Nanobody mutations against a DUF2262 domain-containing protein

The target is a DUF2262 domain-containing protein from Planctomycetia: MSSNLTLTVRGHTVRVLDGHYTSEGKPTSAAEQFAEKIIAKLPTIKKFATQQLLETFNDVWAEDEVDELTPEQFAANLTSPKIVLADELGAASIYFSDSDMFGGHLIDVWINKGKIADASLQG

The starting nanobody, numbered sequentially rather than by an antibody scheme: QVQLVESGGGLVQPGRSLRLSCAASGYTLSIFVNAWYRQAPGKQRELVASIRNLGSTNYADSVKGRFTISRDNGKNTVYLQMNSLKPEDTAVYYCNVGFEDYWGQGTQVTVSS

In silico complex, binder last:
Amino acid sequence: MSSNLTLTVRGHTVRVLDGHYTSEGKPTSAAEQFAEKIIAKLPTIKKFATQQLLETFNDVWAEDEVDELTPEQFAANLTSPKIVLADELGAASIYFSDSDMFGGHLIDVWINKGKIADASLQG
Amino acid sequence: QVQLVESGGGLVQPGRSLRLSCAASGYTLSIFVNAWYRQAPGKQRELVASIRNLGSTNYADSVKGRFTISRDNGKNTVYLQMNSLKPEDTAVYYCNVGFEDYWGQGTQVTVSS
Repeated sequence: MSSNLTLTVRGHTVRVLDGHYTSEGKPTSAAEQFAEKIIAKLPTIKKFATQQLLETFNDVWAEDEVDELTPEQFAANLTSPKIVLADELGAASIYFSDSDMFGGHLIDVWINKGKIADASLQG
Repeated sequence: QVQLVESGGGLVQPGRSLRLSCAASGYTLSIFVNAWYRQAPGKQRELVASIRNLGSTNYADSVKGRFTISRDNGKNTVYLQMNSLKPEDTAVYYCNVGFEDYWGQGTQVTVSS
């Protein structure tokens, strides 16, 4: 069951699921450090999502060649990141608005064991 | 339009296995999170298992070690292998393809002596 425990890192609100709080009900130091690393790597996270999803966007969702996006344009459309630290240490989802590229879905970048592992649509 | 067809449910004794299938048409499904949910009478629908674009999986604690989600990209089909079934697994099982309002009719799984 998810909790409503949060922390703020460099202006980002990070939702922290169960397992990441102290006996005082605050996020652990490890959770804060992990959130810091994720925030610092947001450009890399966006690049990964672009590498995984851009070709499909251009092949399936773009109506004409003029509507196709460059990697830079695709990455710029990944907005409003919402970070959710999962129960297991080192795991997290980063959700971006897709800026209607895929019809209004969330782009979910999955981190597992501290490494970027997946970029998927969900929604 | 995405169309989902679940199959493979049935009545089985505790300890037995079933394999559910969800065949999809209309879109290439691999970039979406694919999931199995279940709903027992009088309860909320709960996530059972999910599989992501590059194959990362997630499972509800109650099914870890017993259920396996998989996908066959050539058949555009997602599977749920359910081993060591328990009466508590009795439910209607639904597949979902990253769209909140797109669900199949579901397939009934009943585990009873």

All structures and binding effects here are computed, not measured.

1. What happens to predicted affinity on mutating the binder's tyrosine 27 to phenylalanine and phenylalanine 32 to histidine? In CDR1 of the starting design, our baseline, Tyr27 has no steady contact, while Phe32 rests against the target's His105 and Leu121. Predicted affinity falls sharply, and the variant has no reliable docking position. A polar histidine may suit Leu121 poorly, but this pair alone cannot separate the mutations.

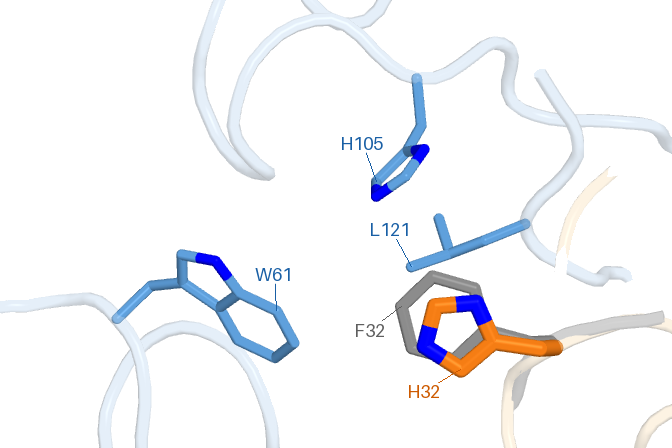
Phenylalanine 32 to histidine near target Trp61, His105 and Leu121, with the old side chain gray, the new one orange and target residues blue. Throughout, dashed lines are the polar contacts of just the one model drawn; the text counts only contacts that most of the models share.

2. Does mutating isoleucine 31 to leucine and valine 33 to serine strengthen or weaken the modelled complex? In CDR1, Ile31 nestles against the target's Leu53, Thr56, Trp61 and Leu121, Val33 touches its Gln122, and both form backbone hydrogen bonds with Leu121. The pair weakens it greatly, leaving the binder's placement uncertain. Both old residues are beta-branched, a shape that favors an extended backbone and may support pairing with the target's strand.

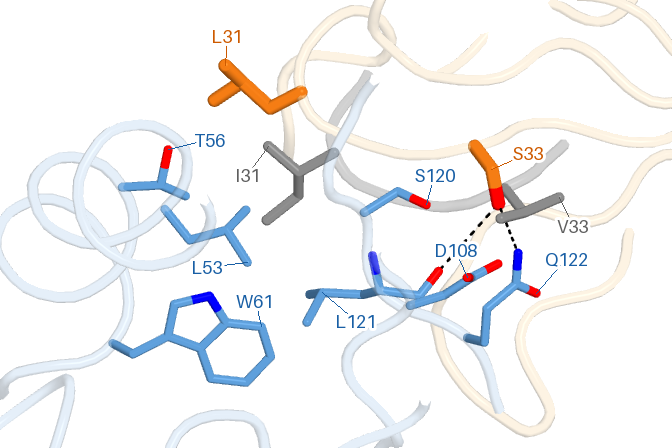
Isoleucine 31 to leucine and valine 33 to serine, with target Leu53, Trp61, Leu121 and Gln122.

3. Would mutating only tyrosine 27 to phenylalanine give me a better binder? Tyr27 has no lasting hold on the target. No, the prediction is a roughly equivalent binder, and the baseline stays. Phe27 makes no steady contact either, so the hydroxyl seems dispensable here. That points to His32 as the likely problem in variant 1.

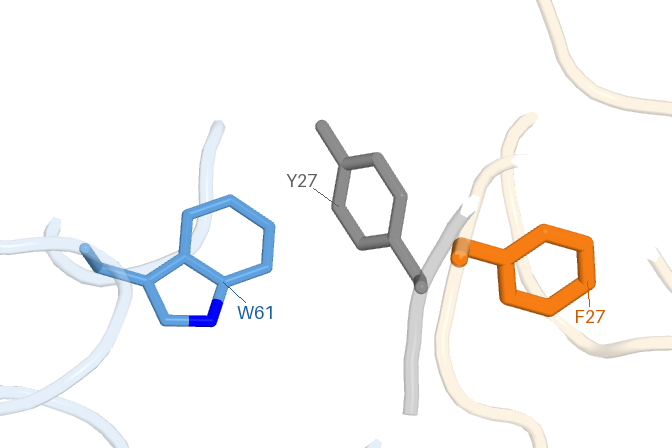
Tyrosine 27 to phenylalanine beside target Trp61.

4. How does mutating arginine 52 to threonine affect predicted affinity? This CDR2 arginine forms a salt bridge with the target's Asp108 and lies against its Trp110 and Asp118. Predicted affinity drops steeply, and no convincing complex emerges. Short, neutral threonine probably cannot supply the reach or charge that suits this acidic patch.

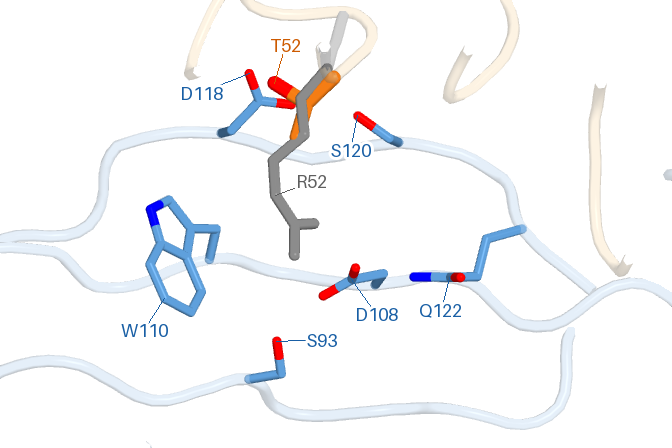
Arginine 52 to threonine, overlaid on the baseline pose, with target Asp108, Trp110 and Asp118.

5. Is the modelled complex stronger or weaker after mutating isoleucine 31 to asparagine? Ile31 sits between the target's helical Leu53, Thr56 and Trp61 and its strand residue Leu121. It is weaker, and the binding arrangement becomes uncertain. A polar amide is probably a poor match for these largely hydrophobic neighbors.

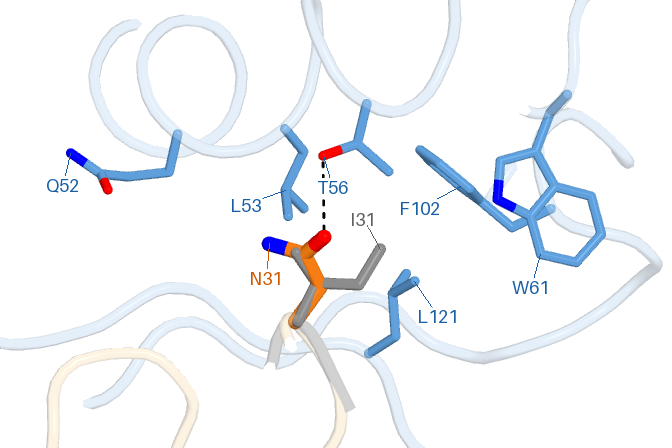
Isoleucine 31 to asparagine among target Leu53, Thr56, Trp61 and Leu121.

6. Would ordering asparagine 53 to arginine get me a better binder? In CDR2, Asn53 hydrogen-bonds to the target's Ala119 backbone and, through its own backbone, to Asp118 and Ser120. No, predicted binding is about the same, so the baseline stands. Arg53 keeps those bonds, touches the target's Leu53 and hydrogen-bonds to its Gln52, while the binder's Arg52 gains a bond to target Ser93. The cost of ordering a flexible side chain may offset these additions.

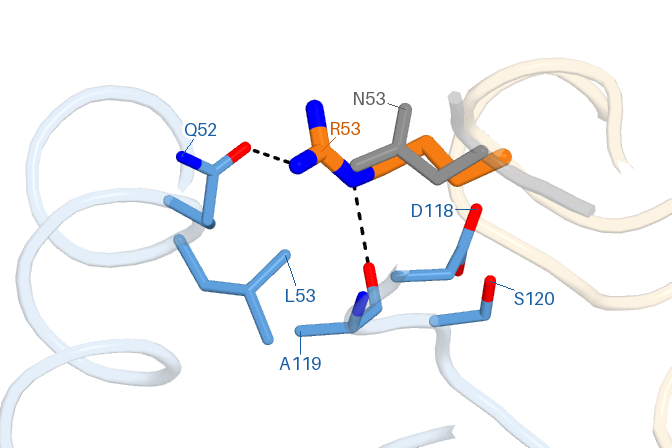
Asparagine 53 to arginine with target Gln52, Leu53, Asp118, Ala119 and Ser120.

7. What do the mutations asparagine 53 to aspartate and leucine 54 to tyrosine do to predicted affinity? Asn53 bonds along the target's strand from Asp118 to Ser120, and Leu54 contacts its Phe48, Gln52 and Asp118. Predicted affinity decreases greatly, with no dependable pose. The new aspartate could repel target Asp118, or the tyrosine could crowd the helix.

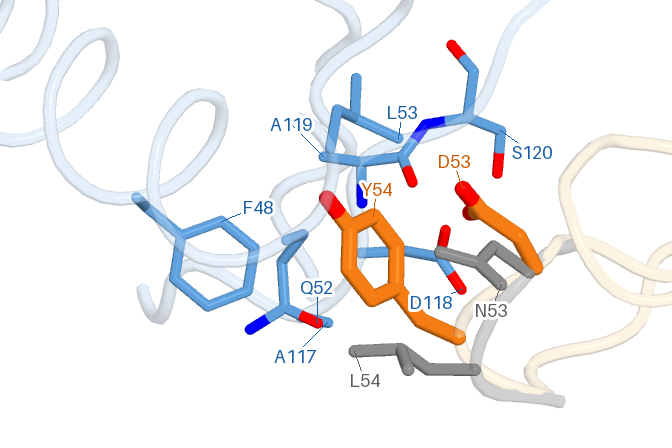
Asparagine 53 to aspartate and leucine 54 to tyrosine, overlaid on the baseline pose, with target Phe48, Gln52 and Asp118.

8. Do tyrosine 27 to tryptophan and glycine 55 to tyrosine strengthen or weaken the modelled complex? Tyr27 has no regular partner, and Gly55 in CDR2 only grazes the target's Asp118. They weaken it severely, and the variant cannot be placed with confidence. The old contacts do not explain this, though either added bulk or the loss of glycine's flexibility might distort a loop.

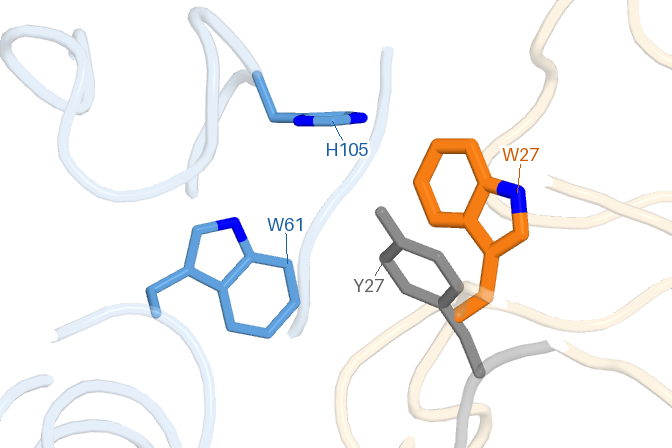
Tyrosine 27 to tryptophan near target Trp61 and His105.

9. Would I get a better binder from arginine 52 to isoleucine with glycine 98 to histidine? Arg52 pairs with the target's Asp108, and Gly98 in CDR3 bonds backbone to backbone with its Gly123. No, the predicted binder is far worse and has no settled pose. Losing the arginine could be enough, as variant 4 suggests, so little can be said about His98.

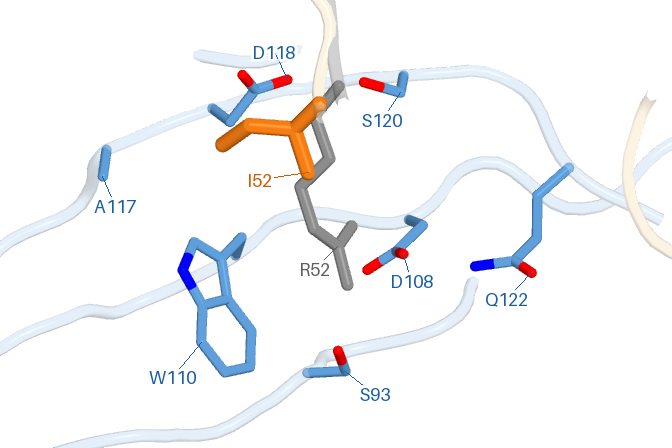
Arginine 52 to isoleucine, overlaid on the baseline pose, with target Asp108, Trp110 and Asp118.

10. How does predicted affinity respond to mutating phenylalanine 99 to leucine? This CDR3 residue leans on His105 in a target loop. Predicted affinity increases, and the variant becomes the baseline. Leu99 keeps the contact, and elsewhere the binder's Lys64 gains a salt bridge with target Glu88. The smaller side chain may let the binder settle better, but the local contacts offer no clear explanation.

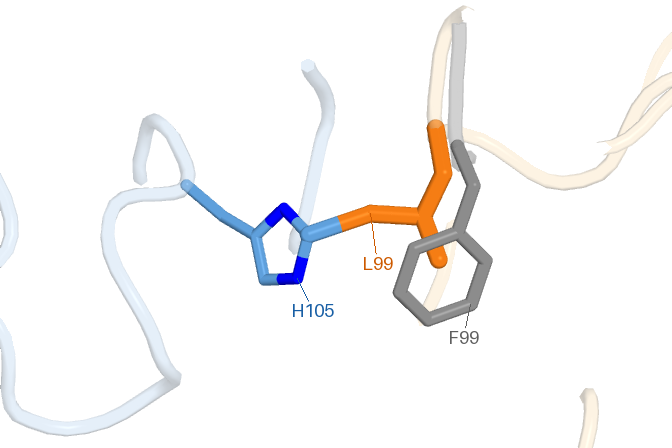
Phenylalanine 99 to leucine beside target His105.

11. Is the modelled complex strengthened or weakened by valine 33 to isoleucine and serine 56 to tryptophan? Val33 touches the target's Gln122 and bonds to its Leu121 backbone, while Ser56 in CDR2 hydrogen-bonds to its Asp118. It is strengthened, and both mutations join the baseline. Ile33 keeps its contacts and adds target Ser120. Trp56 covers the target's Trp110, Ala117 and Asp118 and bonds to the Ala117 backbone. The binder's Arg52 gains a salt bridge with target Asp118, and its Glu100 a bond to target His105. Broader packing on the strands may outweigh what goes: the Ser56 and Gly55 bonds to target Asp118, the Lys64 bridge and Leu99's contact with target His105. Neither mutation can be credited alone.

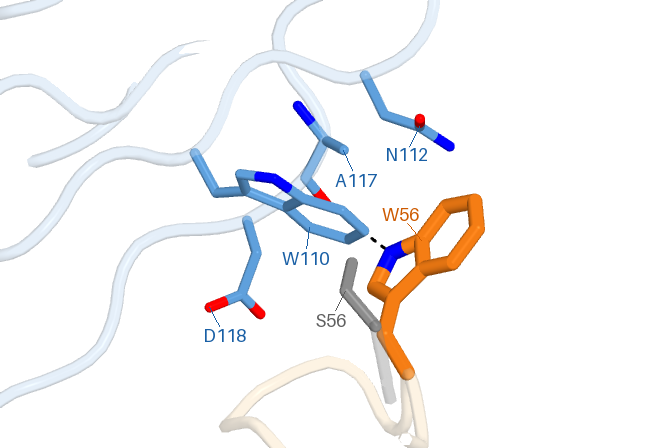
Serine 56 to tryptophan with target Trp110, Asn112, Ala117 and Asp118.

12. Would ordering threonine 28 to proline with glycine 98 to tyrosine give me a better binder? Thr28 in CDR1 just brushes the target's Val60 and Trp61, and Gly98 bonds to its Gly123 backbone. Yes, the prediction is a better binder, and both are carried forward. Pro28 sits against Val60 and Trp61, a plausible fit for its nonpolar ring. Tyr98 keeps the backbone bond and, along with the binder's Val97, now contacts target Gln122, which Ile33 releases. Either new patch of packing could account for the gain.

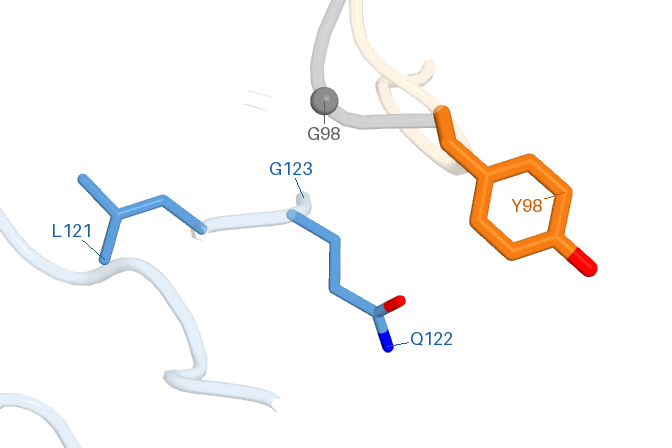
Glycine 98 to tyrosine with target Leu121, Gln122 and Gly123.

13. What is the effect on predicted affinity of valine 97 to alanine and tyrosine 98 to tryptophan? Both CDR3 residues press on the target's Gln122, and Tyr98 bonds to its Gly123. Predicted affinity decreases, so the baseline holds. Trp98 preserves the tyrosine's contacts, but Ala97 loses Gln122, which the binder's Ile33 picks up. Shortening the valine is a plausible cause, though the larger ring may contribute.

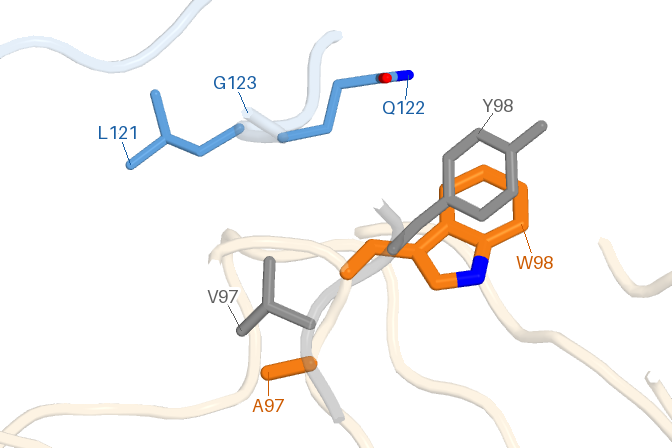
Valine 97 to alanine and tyrosine 98 to tryptophan, with target Leu121, Gln122 and Gly123.

14. Does arginine 52 to tyrosine strengthen or weaken the modelled complex? Arg52 now bridges to the target's Asp108 and Asp118 and lies on its Trp110. The mutation weakens it. Tyr52 touches only Asp118, which the binder's Trp56 also contacts. The salt bridges are gone, suggesting that bulk cannot replace positive charge here.

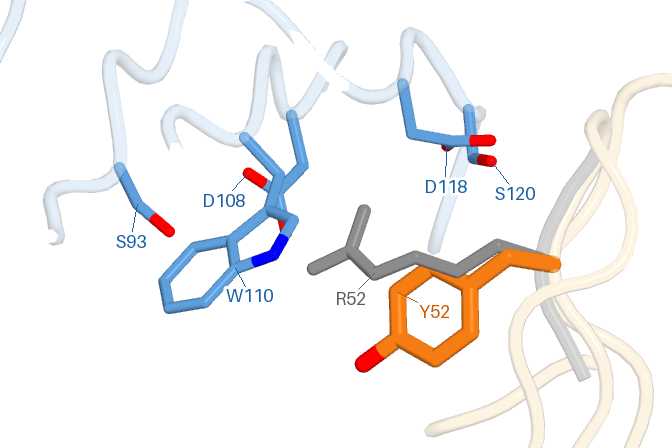
Arginine 52 to tyrosine with target Asp108, Trp110 and Asp118.

15. Would tyrosine 27 to phenylalanine with valine 97 to serine make a better binder? In this baseline, Tyr27 touches the target's Trp61 and Val97 its Gln122. No, it is predicted to bind less well. Neither replacement holds a steady contact, although the binder's Pro28, Ile33 and Leu99 pick up target Thr56, Gln122 and His105, respectively. As in variant 13, shrinking Val97 may be costly. Phe27 cannot be cleared, however, because its neutral result came before Tyr27 engaged the target.

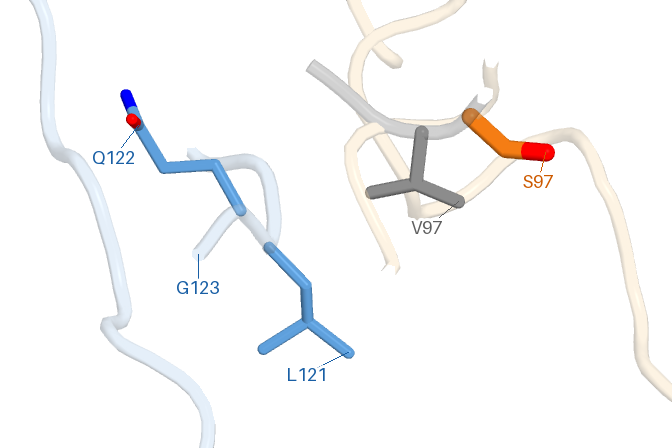
Valine 97 to serine with target Leu121, Gln122 and Gly123.

16. How does leucine 54 to isoleucine change predicted affinity? Leu54 lies against the target's Gln52 and Asp118, bonding to the latter through its backbone. Predicted affinity decreases. Ile54 retains all this and adds target Phe48, so the contacts do not account for the loss. Branching nearer the backbone may strain CDR2.

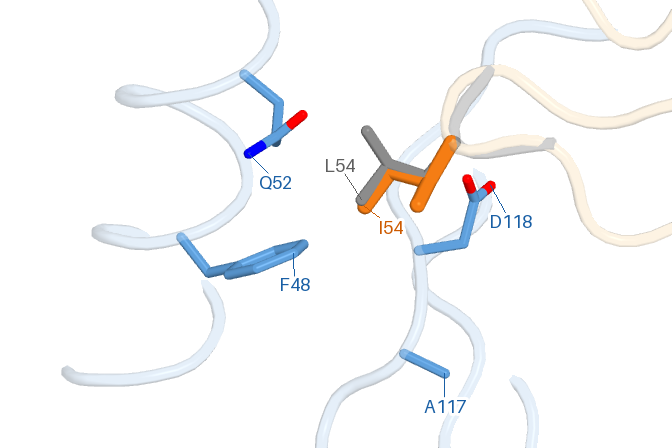
Leucine 54 to isoleucine with target Phe48, Gln52 and Asp118.

17. Do arginine 52 to lysine and leucine 54 to proline leave the modelled complex stronger or weaker? Arg52 engages the target's Asp108, Trp110 and Asp118, and the Leu54 backbone bonds to Asp118. They leave it much weaker, without a trustworthy pose. Lysine keeps the charge but lacks arginine's broad, flat tip, and proline has no backbone NH to donate. Either could be responsible.

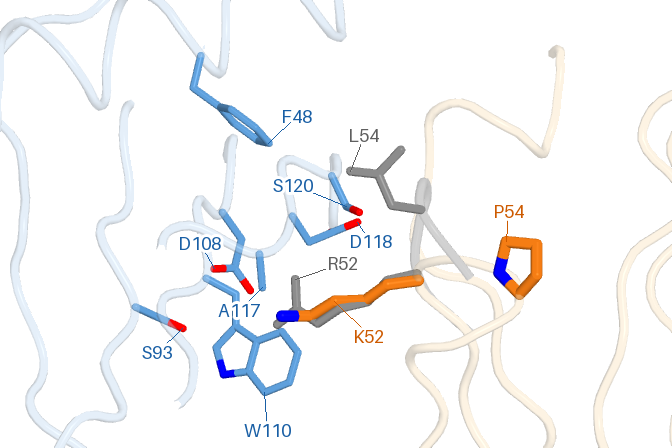
Arginine 52 to lysine and leucine 54 to proline, overlaid on the baseline pose, with target Asp108, Trp110 and Asp118.

18. Would ordering phenylalanine 32 to threonine with leucine 99 to phenylalanine get me a better binder? Phe32 contacts the target's Trp61, His105 and Leu121, while Leu99 only skims its Gln122 and Gly123. No, the predicted binder is far worse. Thr32 hardly reaches target Ser120 and Leu121. The binder's Phe99 and Glu100 gain target His105, and Phe99 and Ile33 gain Gln122, but Val97 loses Gln122. The backbone bonds from Ile33 to target Leu121 and from Tyr98 to target Gly123 also disappear. Removing the Phe32 ring may unseat the strand pairing, though this variant also reverses the helpful mutation at 99.

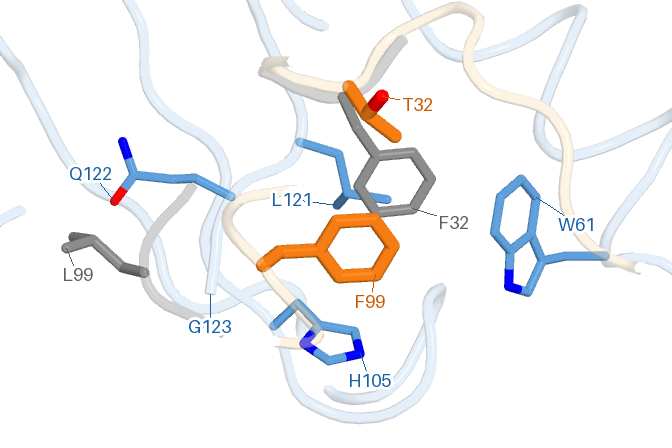
Phenylalanine 32 to threonine and leucine 99 to phenylalanine, with target Trp61, His105, Leu121 and Gln122.

The best design is variant 12, which has a confidently modelled interface and is predicted to bind far better than the start. It carries threonine 28 to proline, valine 33 to isoleucine, serine 56 to tryptophan, glycine 98 to tyrosine and phenylalanine 99 to leucine.

Its sequence is: QVQLVESGGGLVQPGRSLRLSCAASGYPLSIFINAWYRQAPGKQRELVASIRNLGWTNYADSVKGRFTISRDNGKNTVYLQMNSLKPEDTAVYYCNVYLEDYWGQGTQVTVSS

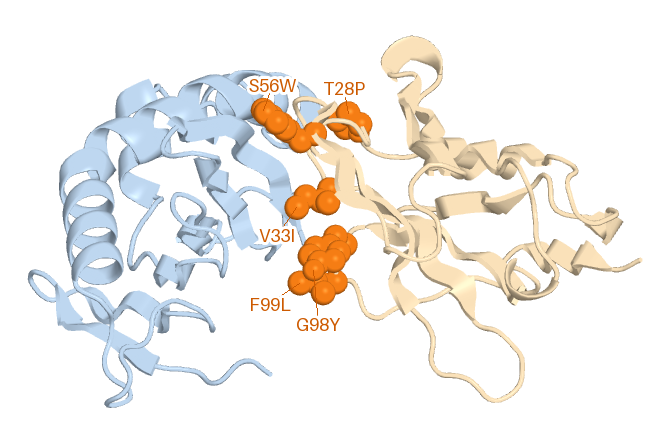
The whole final complex, with the target pale blue, the binder pale orange and side chains that differ from the start as orange spheres.

What does this target want from a binder? The predictions favor hydrogen bonding along its stretch from Ala117 to Gly123, supplied by binder positions 31, 33, 53, 54, 56 and 98. They favor hydrophobic Ile31 and Phe32 against the target's Trp61 and Leu121, and Arg52 against its Asp108, Trp110 and Asp118. Leucine is preferred to isoleucine at binder position 54 and to phenylalanine at 99, while 53 accepts asparagine or arginine. Evidence from paired mutations also supports the binder's Pro28 on the target helix, Ile33 on the strand, Trp56 over target Trp110, and Val97 and Tyr98 on target Gln122.

The predictions argue against polar side chains at binder positions 31 and 32 and against replacing Arg52. Less certainly, they discourage shrinking Val97, adding an acid at 53, proline or tyrosine at 54, and extra bulk at 27 or 55. Added contacts alone do not ensure better predicted binding.